Editing a nanobody against a Bacillales acylphosphatase

The target is acylphosphatase from Bacillales: MIKQHIVVHGKVQGVGFRNFTLAEARKLGIKGWVRNKANGTVEIEAEGTEKKMGHFLDSIAEGSKFSKVQNLDISEIDAVQHKGTFEVKY

The starting binder is a nanobody, numbered sequentially along its chain: QVQLQESGGGLVQAGGSLRLSCTTSGFTFNFALLSWFRQAPGEEREFVGRILNLDDITRYADSVKGRFTISRDNAKNTFYLQMNSLKTEDTAVYYCAALSIRPAKWYWGQGTQVTVSS

Predicted structure:
């Protein structure tokens, strides 16, 4: 299992990006959460197999219809806080 | 250390074709995404296209769809950008990039210049 912290930069708030992320994560079986940050970025914790994580990162890098993803900052983490699903965190 | 090196850049006339190569080293890494970006002087770096390494799924920026194609040759640790029907607005430094999952990191090439003359 791969466990990652992801910070998404770009035009990513107020454009449906969190709901897009939720839908993609649940479709792929990725566990974790997504939230908006006060600095305009979107923060994600995600857990999945290497293959599923690759697909998830591809989807996040593409972004939703009205978003523009400029950069992903990705780091490895020891644990992802989740209850066996993916949720929007407020 | 993991290294990426672009090659195949140069000067080409509008309407022409060019193939860029990105050779990777450090085969102990699993790359999830193999990507091409470009940057013209004074502009932000722009996504061109990517291939999802495990499933050969490709994605392209709207500005290059139908003209550019990404492929790979795992035996040579190389992936490619075939650029057809080139336009002057395609002039840029082209970078290859690869996203590793373990460790979680982007690796970047140094760039290769593509110049499209009218």
């Amino acid at each position: 299992m791969i466990k990652q912290h992801i910070v998404v930069h770009g035009k990513v708030q107020g454009v449906g990006f969190r709901n897009f992320t939720l839908a993609e994560a649940r479709k792929l079986g990725i566990k974790g959460w997504v939230r908006n940050k006060a600095n305009g970025t979107v923060e994600i914790e995600a857990e999945g197999t290497e293959k599923k994580m690759g697909h998830f990162l591809d989807s996040i890098a593409e972004g939703s219809k009205f978003s523009k993803v400029q950069n992903l900052d990705i780091s490895e983490i020891d644990a992802v806080q989740h209850k066996g699903t993916f949720e929007v965190k407020y | 250390q993991v290294q990426l090196q672009e090659s195949g850049g140069g000067l080409v006339q509008a309407g022409g074709s060019l193939r860029l190569s990105c050779t990777t080293s450090g085969f102990t890494f699993n790359f999830a995404l193999l990507s091409w970006f470009r940057q013209a002087p004074g502009e932000e770096r722009e996504f061109v296209g990517r291939i999802l390494n495990l499933d050969d799924i490709t994605r392209y920026a709207d500005s290059v769809k139908g003209r550019f194609t990404i492929s790979r040759d795992n035996a040579k640790n190389t992936f490619y950008l075939q650029m057809n029907s080139l336009k002057t607005e395609d002039t840029a430094v082209y970078y290859c990039a690869a996203l590793s999952i373990r460790p979680a990191k982007w690796y970047w090439g140094q760039g290769t210049q593509v110049t499209v003359s009218s």

All structures and changes in binding described here come from computation, not from measurement.

The first mutant carries L54I, in CDR2. Here the edit raises predicted binding. Leucine and isoleucine both rest against target Lys51, so the contact differences lie nearby: binder Leu52 gains contact with target Asp58, while binder Asp55 loses its salt bridge to target Lys51 and its packing against target His55. Moving the side-chain branch closer to the backbone may reseat the loop. This mutant becomes the parent, the design on which further edits are made.

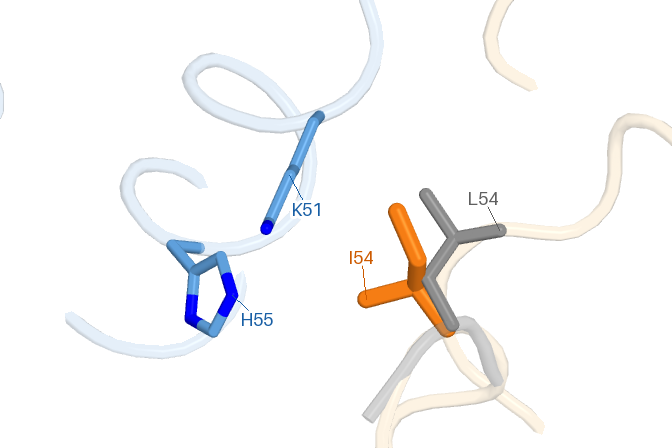
L54I beside target Lys51 and His55, with the old side chain in gray, the new one in orange and target residues in blue. The close-ups each come from a single predicted structure, whose polar contacts are dashed; the text goes by what most predictions agree on, which may be fewer bonds.

Next is L33I, in CDR1. Set against the parent, this mutant is predicted to bind about the same. Leu33 lies against target Asp58, and Ile33 keeps that contact while also reaching target Leu57. Binder Phe31 and Arg102 pick up contacts with target Glu50 too, a reminder that extra contacts need not mean a better design. The parent keeps Leu33.

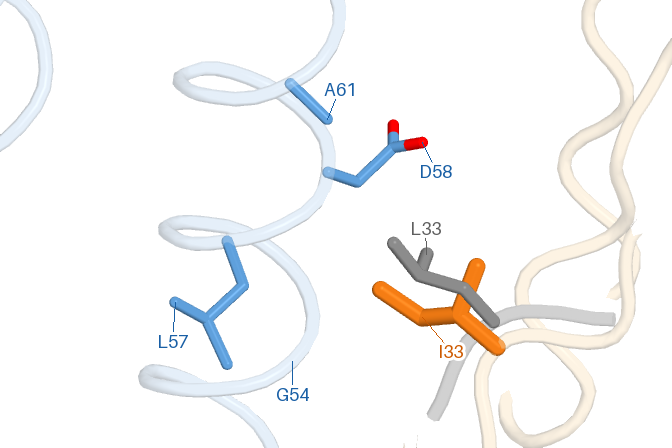
L33I with target Gly54, Leu57, Asp58 and Ala61.

For R50E, in CDR2, the computed verdict is strongly detrimental. In the parent, Arg50 forms salt bridges with target Asp58 and Glu62, hydrogen-bonds to the backbone of that aspartate and leans on target Ala61. The mutant cannot be placed reliably on the target. The likely reason is that glutamate puts a negative charge against an acidic helix face, turning attraction into repulsion. Arg50 stays.

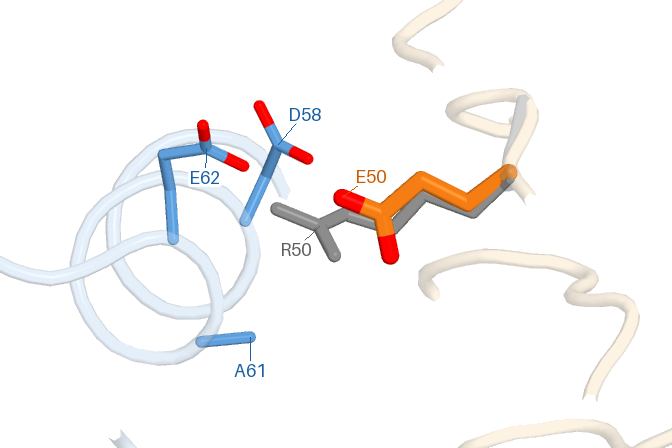
R50E laid onto the parent's pose, with target Asp58, Ala61 and Glu62.

The predicted outcome of R50L with R59Y, both in CDR2, is a greatly destabilized complex. Binder Arg59 normally adds its own salt bridge to target Asp58 and lies along target Glu62, so the pair removes both positive charges serving this acidic patch. No dependable binding mode emerges. Lost charge pairing is a plausible cause, though the blame cannot be divided between the edits. Neither is kept.

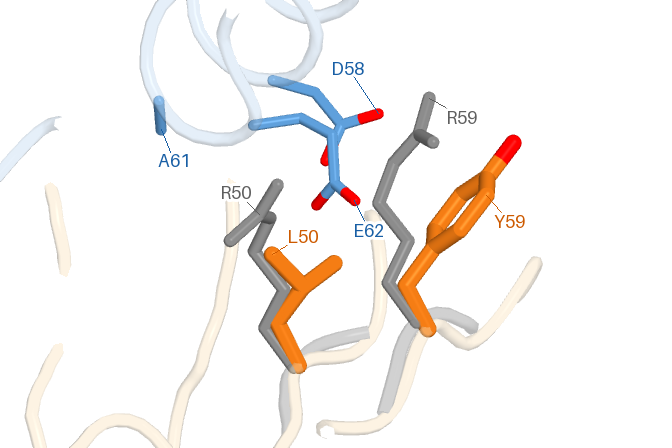
R50L and R59Y laid onto the parent's pose, with target Asp58, Ala61 and Glu62.

Here L33Y in CDR1, together with R50F in CDR2, sharply lowers predicted binding. Both original residues meet target Asp58, and with aromatic rings in their place the binder's position becomes uncertain. Phenylalanine cannot replace the salt bridges of arginine, and the rings may also crowd the helix. Since losing Arg50 could suffice, we learn little about Tyr33. The parent stands.

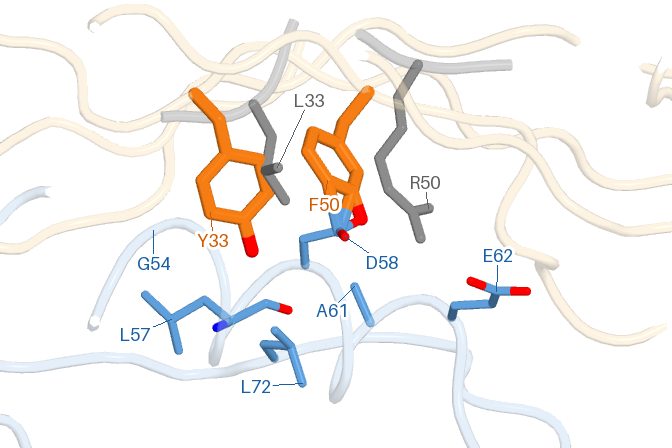
L33Y and R50F among target residues including Leu57, Asp58, Ala61 and Glu62.

Now compare N30K, in CDR1, with the parent: the mutant is predicted to bind much more tightly. Asn30 only grazes target Glu50, and Lys30 has no lasting target contact. Its neighbour Phe31, however, now settles against target Glu50 and Lys51, and binder Leu33 reaches target Leu57, while binder Ile54 leaves target Lys51. The lysine may reposition CDR1 or attract the acidic surface from a distance, but no direct contact explains the gain. N30K joins L54I in the parent.

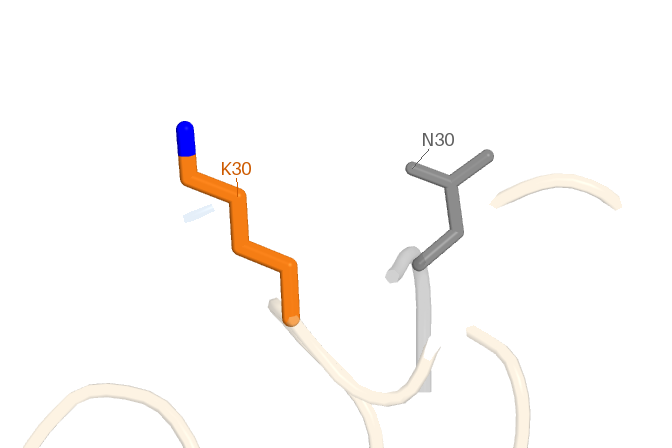
N30K, with the earlier binder laid onto the new pose and no target residue near enough to draw.

On S100I, in CDR3, the modelled verdict is highly detrimental. Ser100 just brushes target Ile74, and Ile100 finds no consistent partner. Elsewhere, binder Trp106 loses its hydrogen bond to the backbone of target Leu72, and binder Leu33 and Ile101 lose some helix packing, although binder Arg102 gains a salt bridge to target Glu76. A bulky, branched residue here probably distorts the loop. Serine is retained.

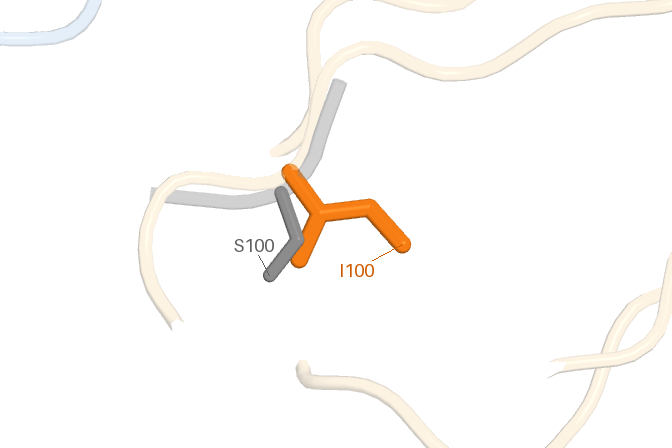
S100I, with no target residue near enough to draw.

The expected outcome of L52Q, in CDR2, is a far less stable complex. Leu52 covers target Gly54 and His55, whereas the glutamine mutant has no trustworthy placement. Because glycine lacks a side chain, it leaves a shallow spot on the helix, which a nonpolar leucine presumably fills better than a polar amide. The edit is dropped.

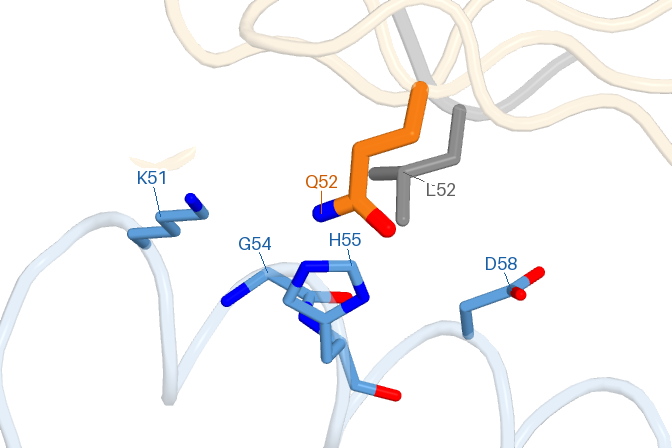
L52Q with target Lys51, Gly54, His55 and Asp58.

Here L52E in CDR2, paired with R102K in CDR3, greatly lowers computed binding. The parent has Leu52 on target Gly54 and His55, and Arg102 on target Ile2; the mutant's contacts cannot be assigned with confidence. A carboxylate near target Asp58 is the likelier culprit, given L52Q, but the pair does not isolate it. Both edits are discarded.

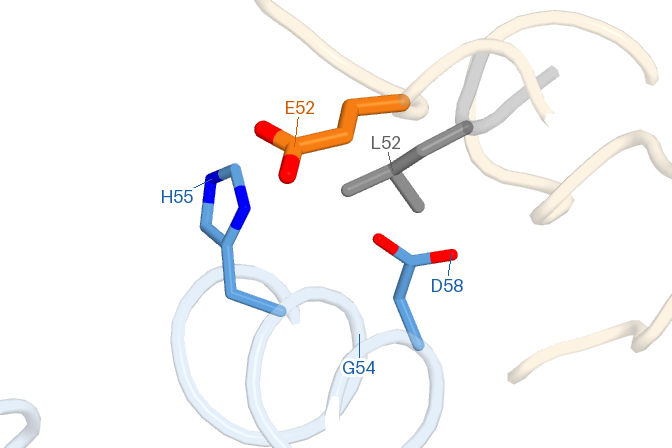
L52E with target Gly54, His55 and Asp58.

Take L99Y, in CDR3, versus the parent: the mutant is predicted to bind much more weakly. Leu99 makes a hydrophobic contact with Ile74 on a target strand. With tyrosine, no convincing arrangement of the complex is found, perhaps because the longer, rigid ring and its hydroxyl do not fit that space. Leu99 remains.

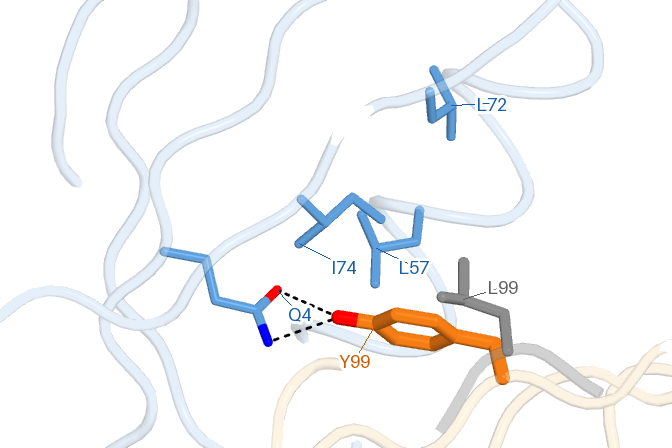
L99Y with target Gln4, Leu57, Leu72 and Ile74.

For F31H in CDR1 with A104L in CDR3, the predicted verdict is severely detrimental. Phe31 lies on target Glu50 and Lys51, and Ala104 sits against the target's strand residues Gln4, Ile74 and Ser75. How the mutant would dock is unresolved. Leucine may be too large for the alanine's place, histidine may pack less well than phenylalanine, or both. The parent is unchanged.

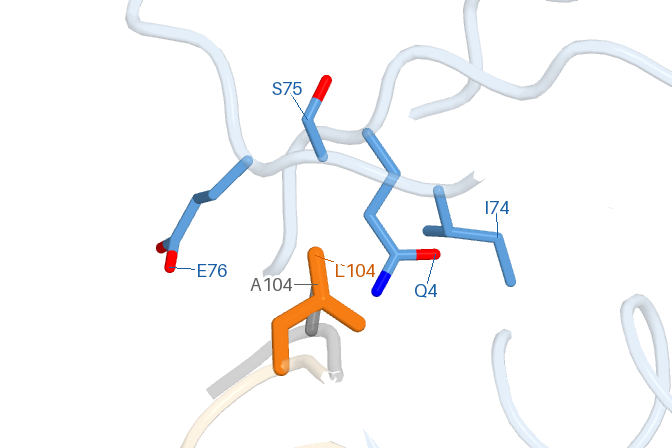
A104L with target Gln4, Ile74, Ser75 and Glu76.

The computed outcome of F31Q in CDR1 with I54H in CDR2 is strong destabilization of the complex. Gln31 keeps only a glancing contact with target Glu50, where phenylalanine packed. His54 does more than Ile54, which merely skims target His55: it packs against target Gly54 and His55 and hydrogen-bonds to target Asp58. Meanwhile, binder Leu33 and Arg50 trade some contacts at target Asp58 for new ones at target Ala61. The added bonds seem not to repay this rearrangement, and neither edit is adopted.

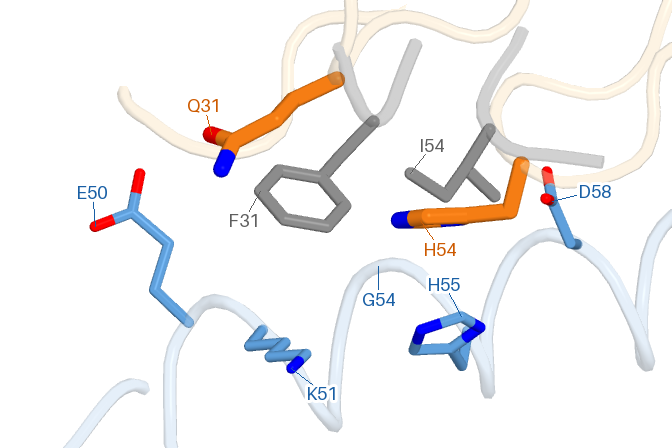
F31Q and I54H, with the parent laid onto the new pose, beside target Glu50, Lys51, Gly54, His55 and Asp58.

Here W106M, in CDR3, keeps predicted binding roughly steady. Trp106 hydrogen-bonds to the backbone of target Leu72, which methionine hardly reaches. Some other contacts fade, while salt bridges appear from binder Asp55 to target Lys51 and from binder Arg59 to target Glu62. These shifts may offset one another, and the tryptophan's bond appears dispensable. With nothing gained, the parent keeps Trp106.

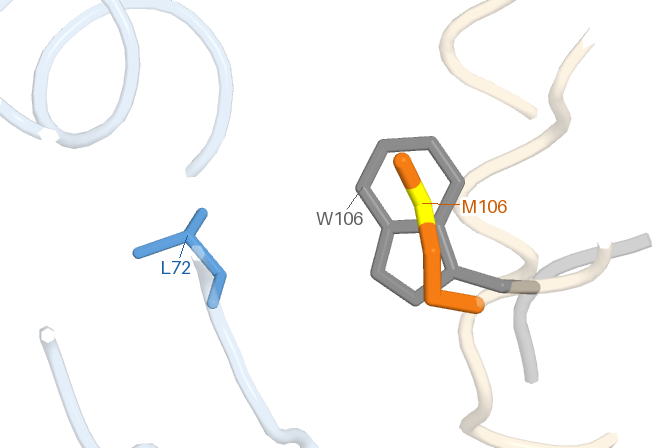
W106M beside target Leu72.

Set L33T in CDR1 plus I54Q in CDR2 against the parent: the mutant is expected to bind more weakly. Leu33 spans target Gly54, Leu57 and Asp58, whereas Thr33 offers only a hydrogen bond to the aspartate. Gln54 turns a faint contact with target His55 into packing and a hydrogen bond. The binder shifts, however, and its Phe31 comes away from target Glu50 and Lys51. The polar bonds apparently fail to replace the lost packing, so the pair is set aside.

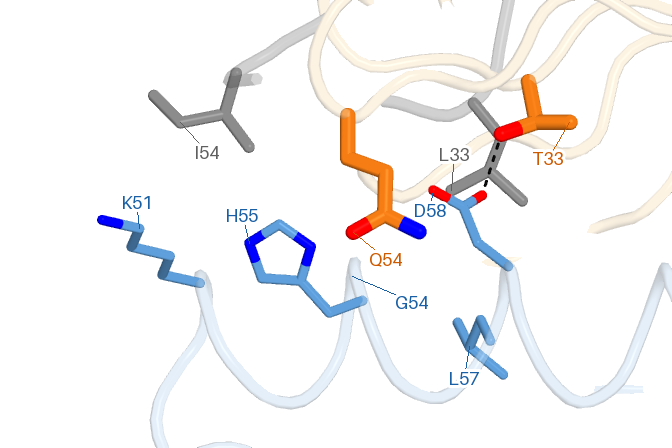
L33T and I54Q with target Lys51, Gly54, His55, Leu57 and Asp58.

The computed verdict on S100D, in CDR3, is strongly detrimental. Asp100 lacks even the serine's slight touch on target Ile74, and binder Ile101 loses its packing against target Glu50. So small a change in contacts does not explain so large a penalty. Since both isoleucine and aspartate fare badly, the loop may depend on the small size of serine, which stays.

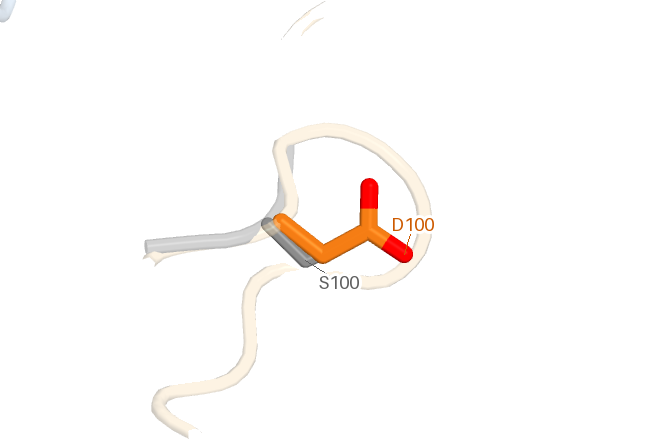
S100D, with no target residue within drawing range.

The modelled outcome of F31E, in CDR1, is a heavily destabilized complex. A ring lying on target Glu50 and Lys51 gives way to a negative charge close to that same target glutamate. Binder Ile101 also loses its hold on target Glu50, Met53 and Gly54, and gains elsewhere do not compensate. Loss of the ring's packing, probably worsened here by repulsion, fits all the Phe31 mutants so far. Phe31 is kept.

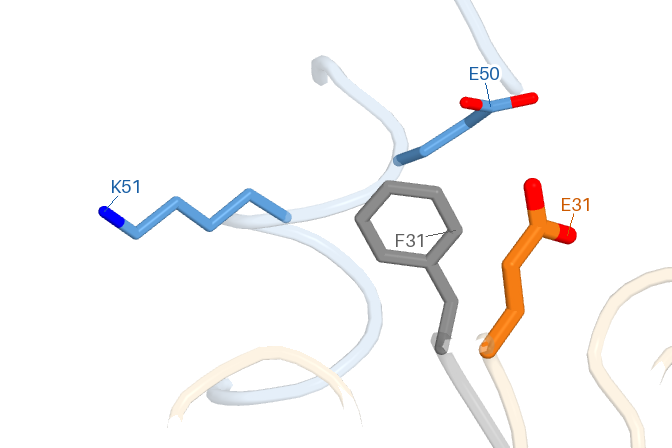
F31E beside target Glu50 and Lys51.

Here I101V with P103K, both in CDR3, raises predicted binding. Val101 gives up the isoleucine's contact with target Ile2 but preserves the backbone hydrogen bond to target Gln4 and the packing on target Glu50, Met53, Gly54 and Leu57. Lys103, like the proline, scarcely meets target Glu76. Binder Arg102 moves from target Ile2 to Glu50, and binder Ile54 gains contact with target Lys51 and Gly54. A smaller side chain, a freer backbone or the added positive charge could each help, so neither edit takes sole credit. Both enter the parent.

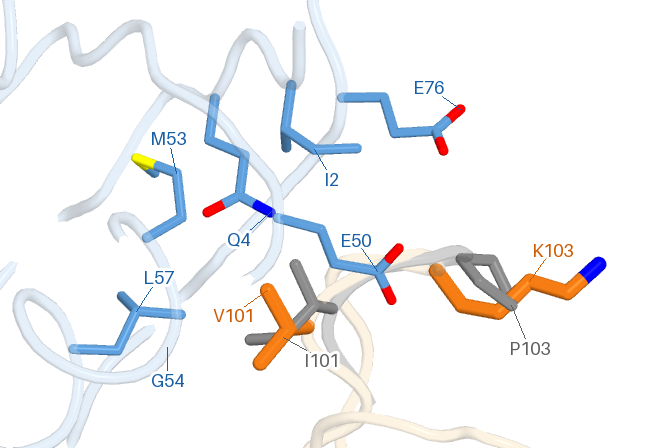
I101V and P103K with target Ile2, Gln4, Glu50, Met53, Gly54, Leu57 and Glu76.

Now L52N, in CDR2, versus this parent: the mutant is predicted to bind less tightly. Leu52 packs across target Gly54, His55 and Asp58, while Asn52 only hydrogen-bonds to the aspartate. Binder Arg50 also loses contact with target Ala61. As with the other polar replacements, nonpolar coverage of the helix seems to be what is missed. The parent retains leucine.

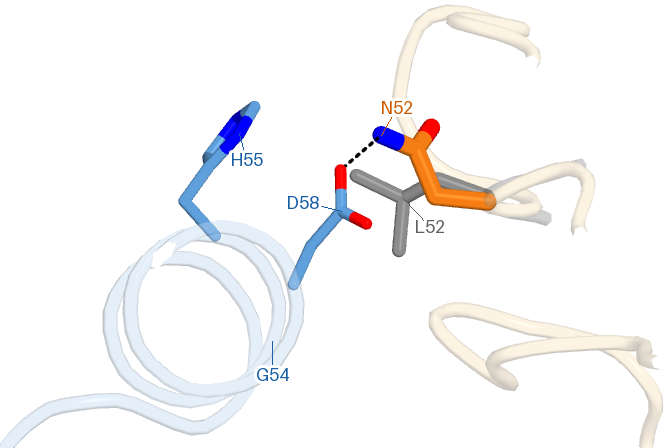
L52N with target Gly54, His55 and Asp58.

For R102K with K103N, both in CDR3, the predicted verdict is essentially inconsequential. Arg102 packs against target Glu50 and forms a salt bridge with it, whereas Lys102 only brushes target Ile2 and Glu50. Asn103 loses the lysine's marginal contact with target Glu76. These interactions therefore seem to contribute little, which also supports suspecting L52E in the earlier pair with R102K. Neither edit is carried forward.

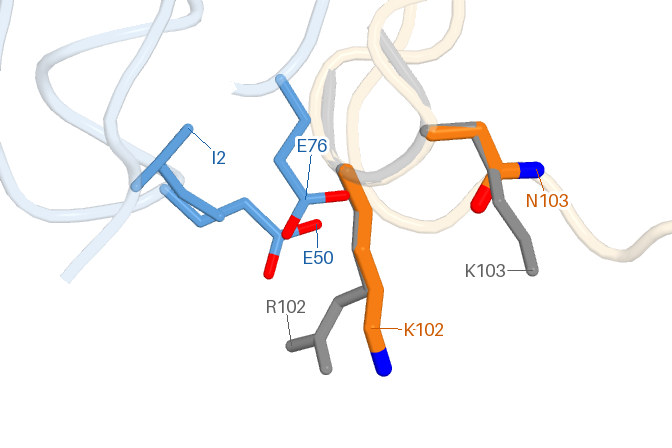
R102K and K103N with target Ile2, Glu50 and Glu76.

The best design overall carries N30K, L54I, I101V and P103K. Its interface is modelled with confidence, and it is predicted to bind far better than the starting nanobody.

Its sequence is: QVQLQESGGGLVQAGGSLRLSCTTSGFTFKFALLSWFRQAPGEEREFVGRILNIDDITRYADSVKGRFTISRDNAKNTFYLQMNSLKTEDTAVYYCAALSVRKAKWYWGQGTQVTVSS

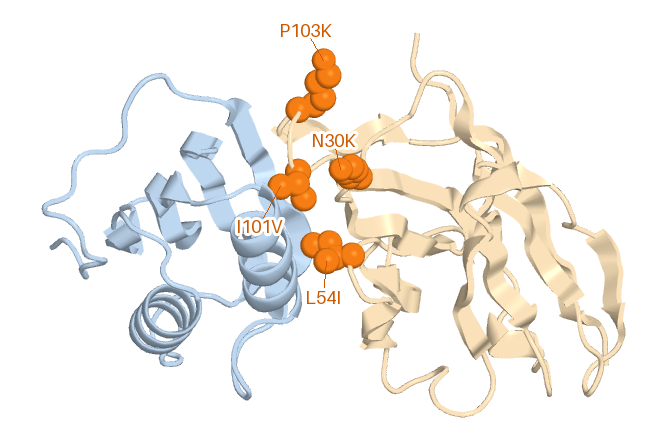
The whole final complex, with the target in pale blue, the binder in pale orange and the side chains changed by N30K, L54I, I101V and P103K as orange spheres.

The predictions favor a binder that covers the target helix from Glu50 to Glu62 and extends onto the neighbouring strands. Target Asp58 and Glu62 call for positive charge, supplied by binder Arg50 with Arg59 alongside. The rest of the helix favors nonpolar packing from the binder: Phe31 over target Glu50 and Lys51, Leu52 over target Gly54 and His55, leucine or isoleucine at position 33, and isoleucine at 54. A branched hydrophobic residue at binder position 101 packs on the same helix while its backbone bonds to target Gln4. Around target Ile74, the favored binder residues are Leu99 and probably a small one such as Ala104.

Binder positions with little direct contact also matter in the predictions, which favor lysine at 30, serine at 100, and Val101 combined with Lys103. Positions 102, 103 and 106 tolerate the replacements tried. What the predictions disfavor is removing the binder's Arg50, placing acidic residues opposite the target's carboxylates, adding bulk at binder positions 99 or 100, and exchanging the packing of binder Phe31 or Leu52 for a polar side chain, even one that makes a new hydrogen bond.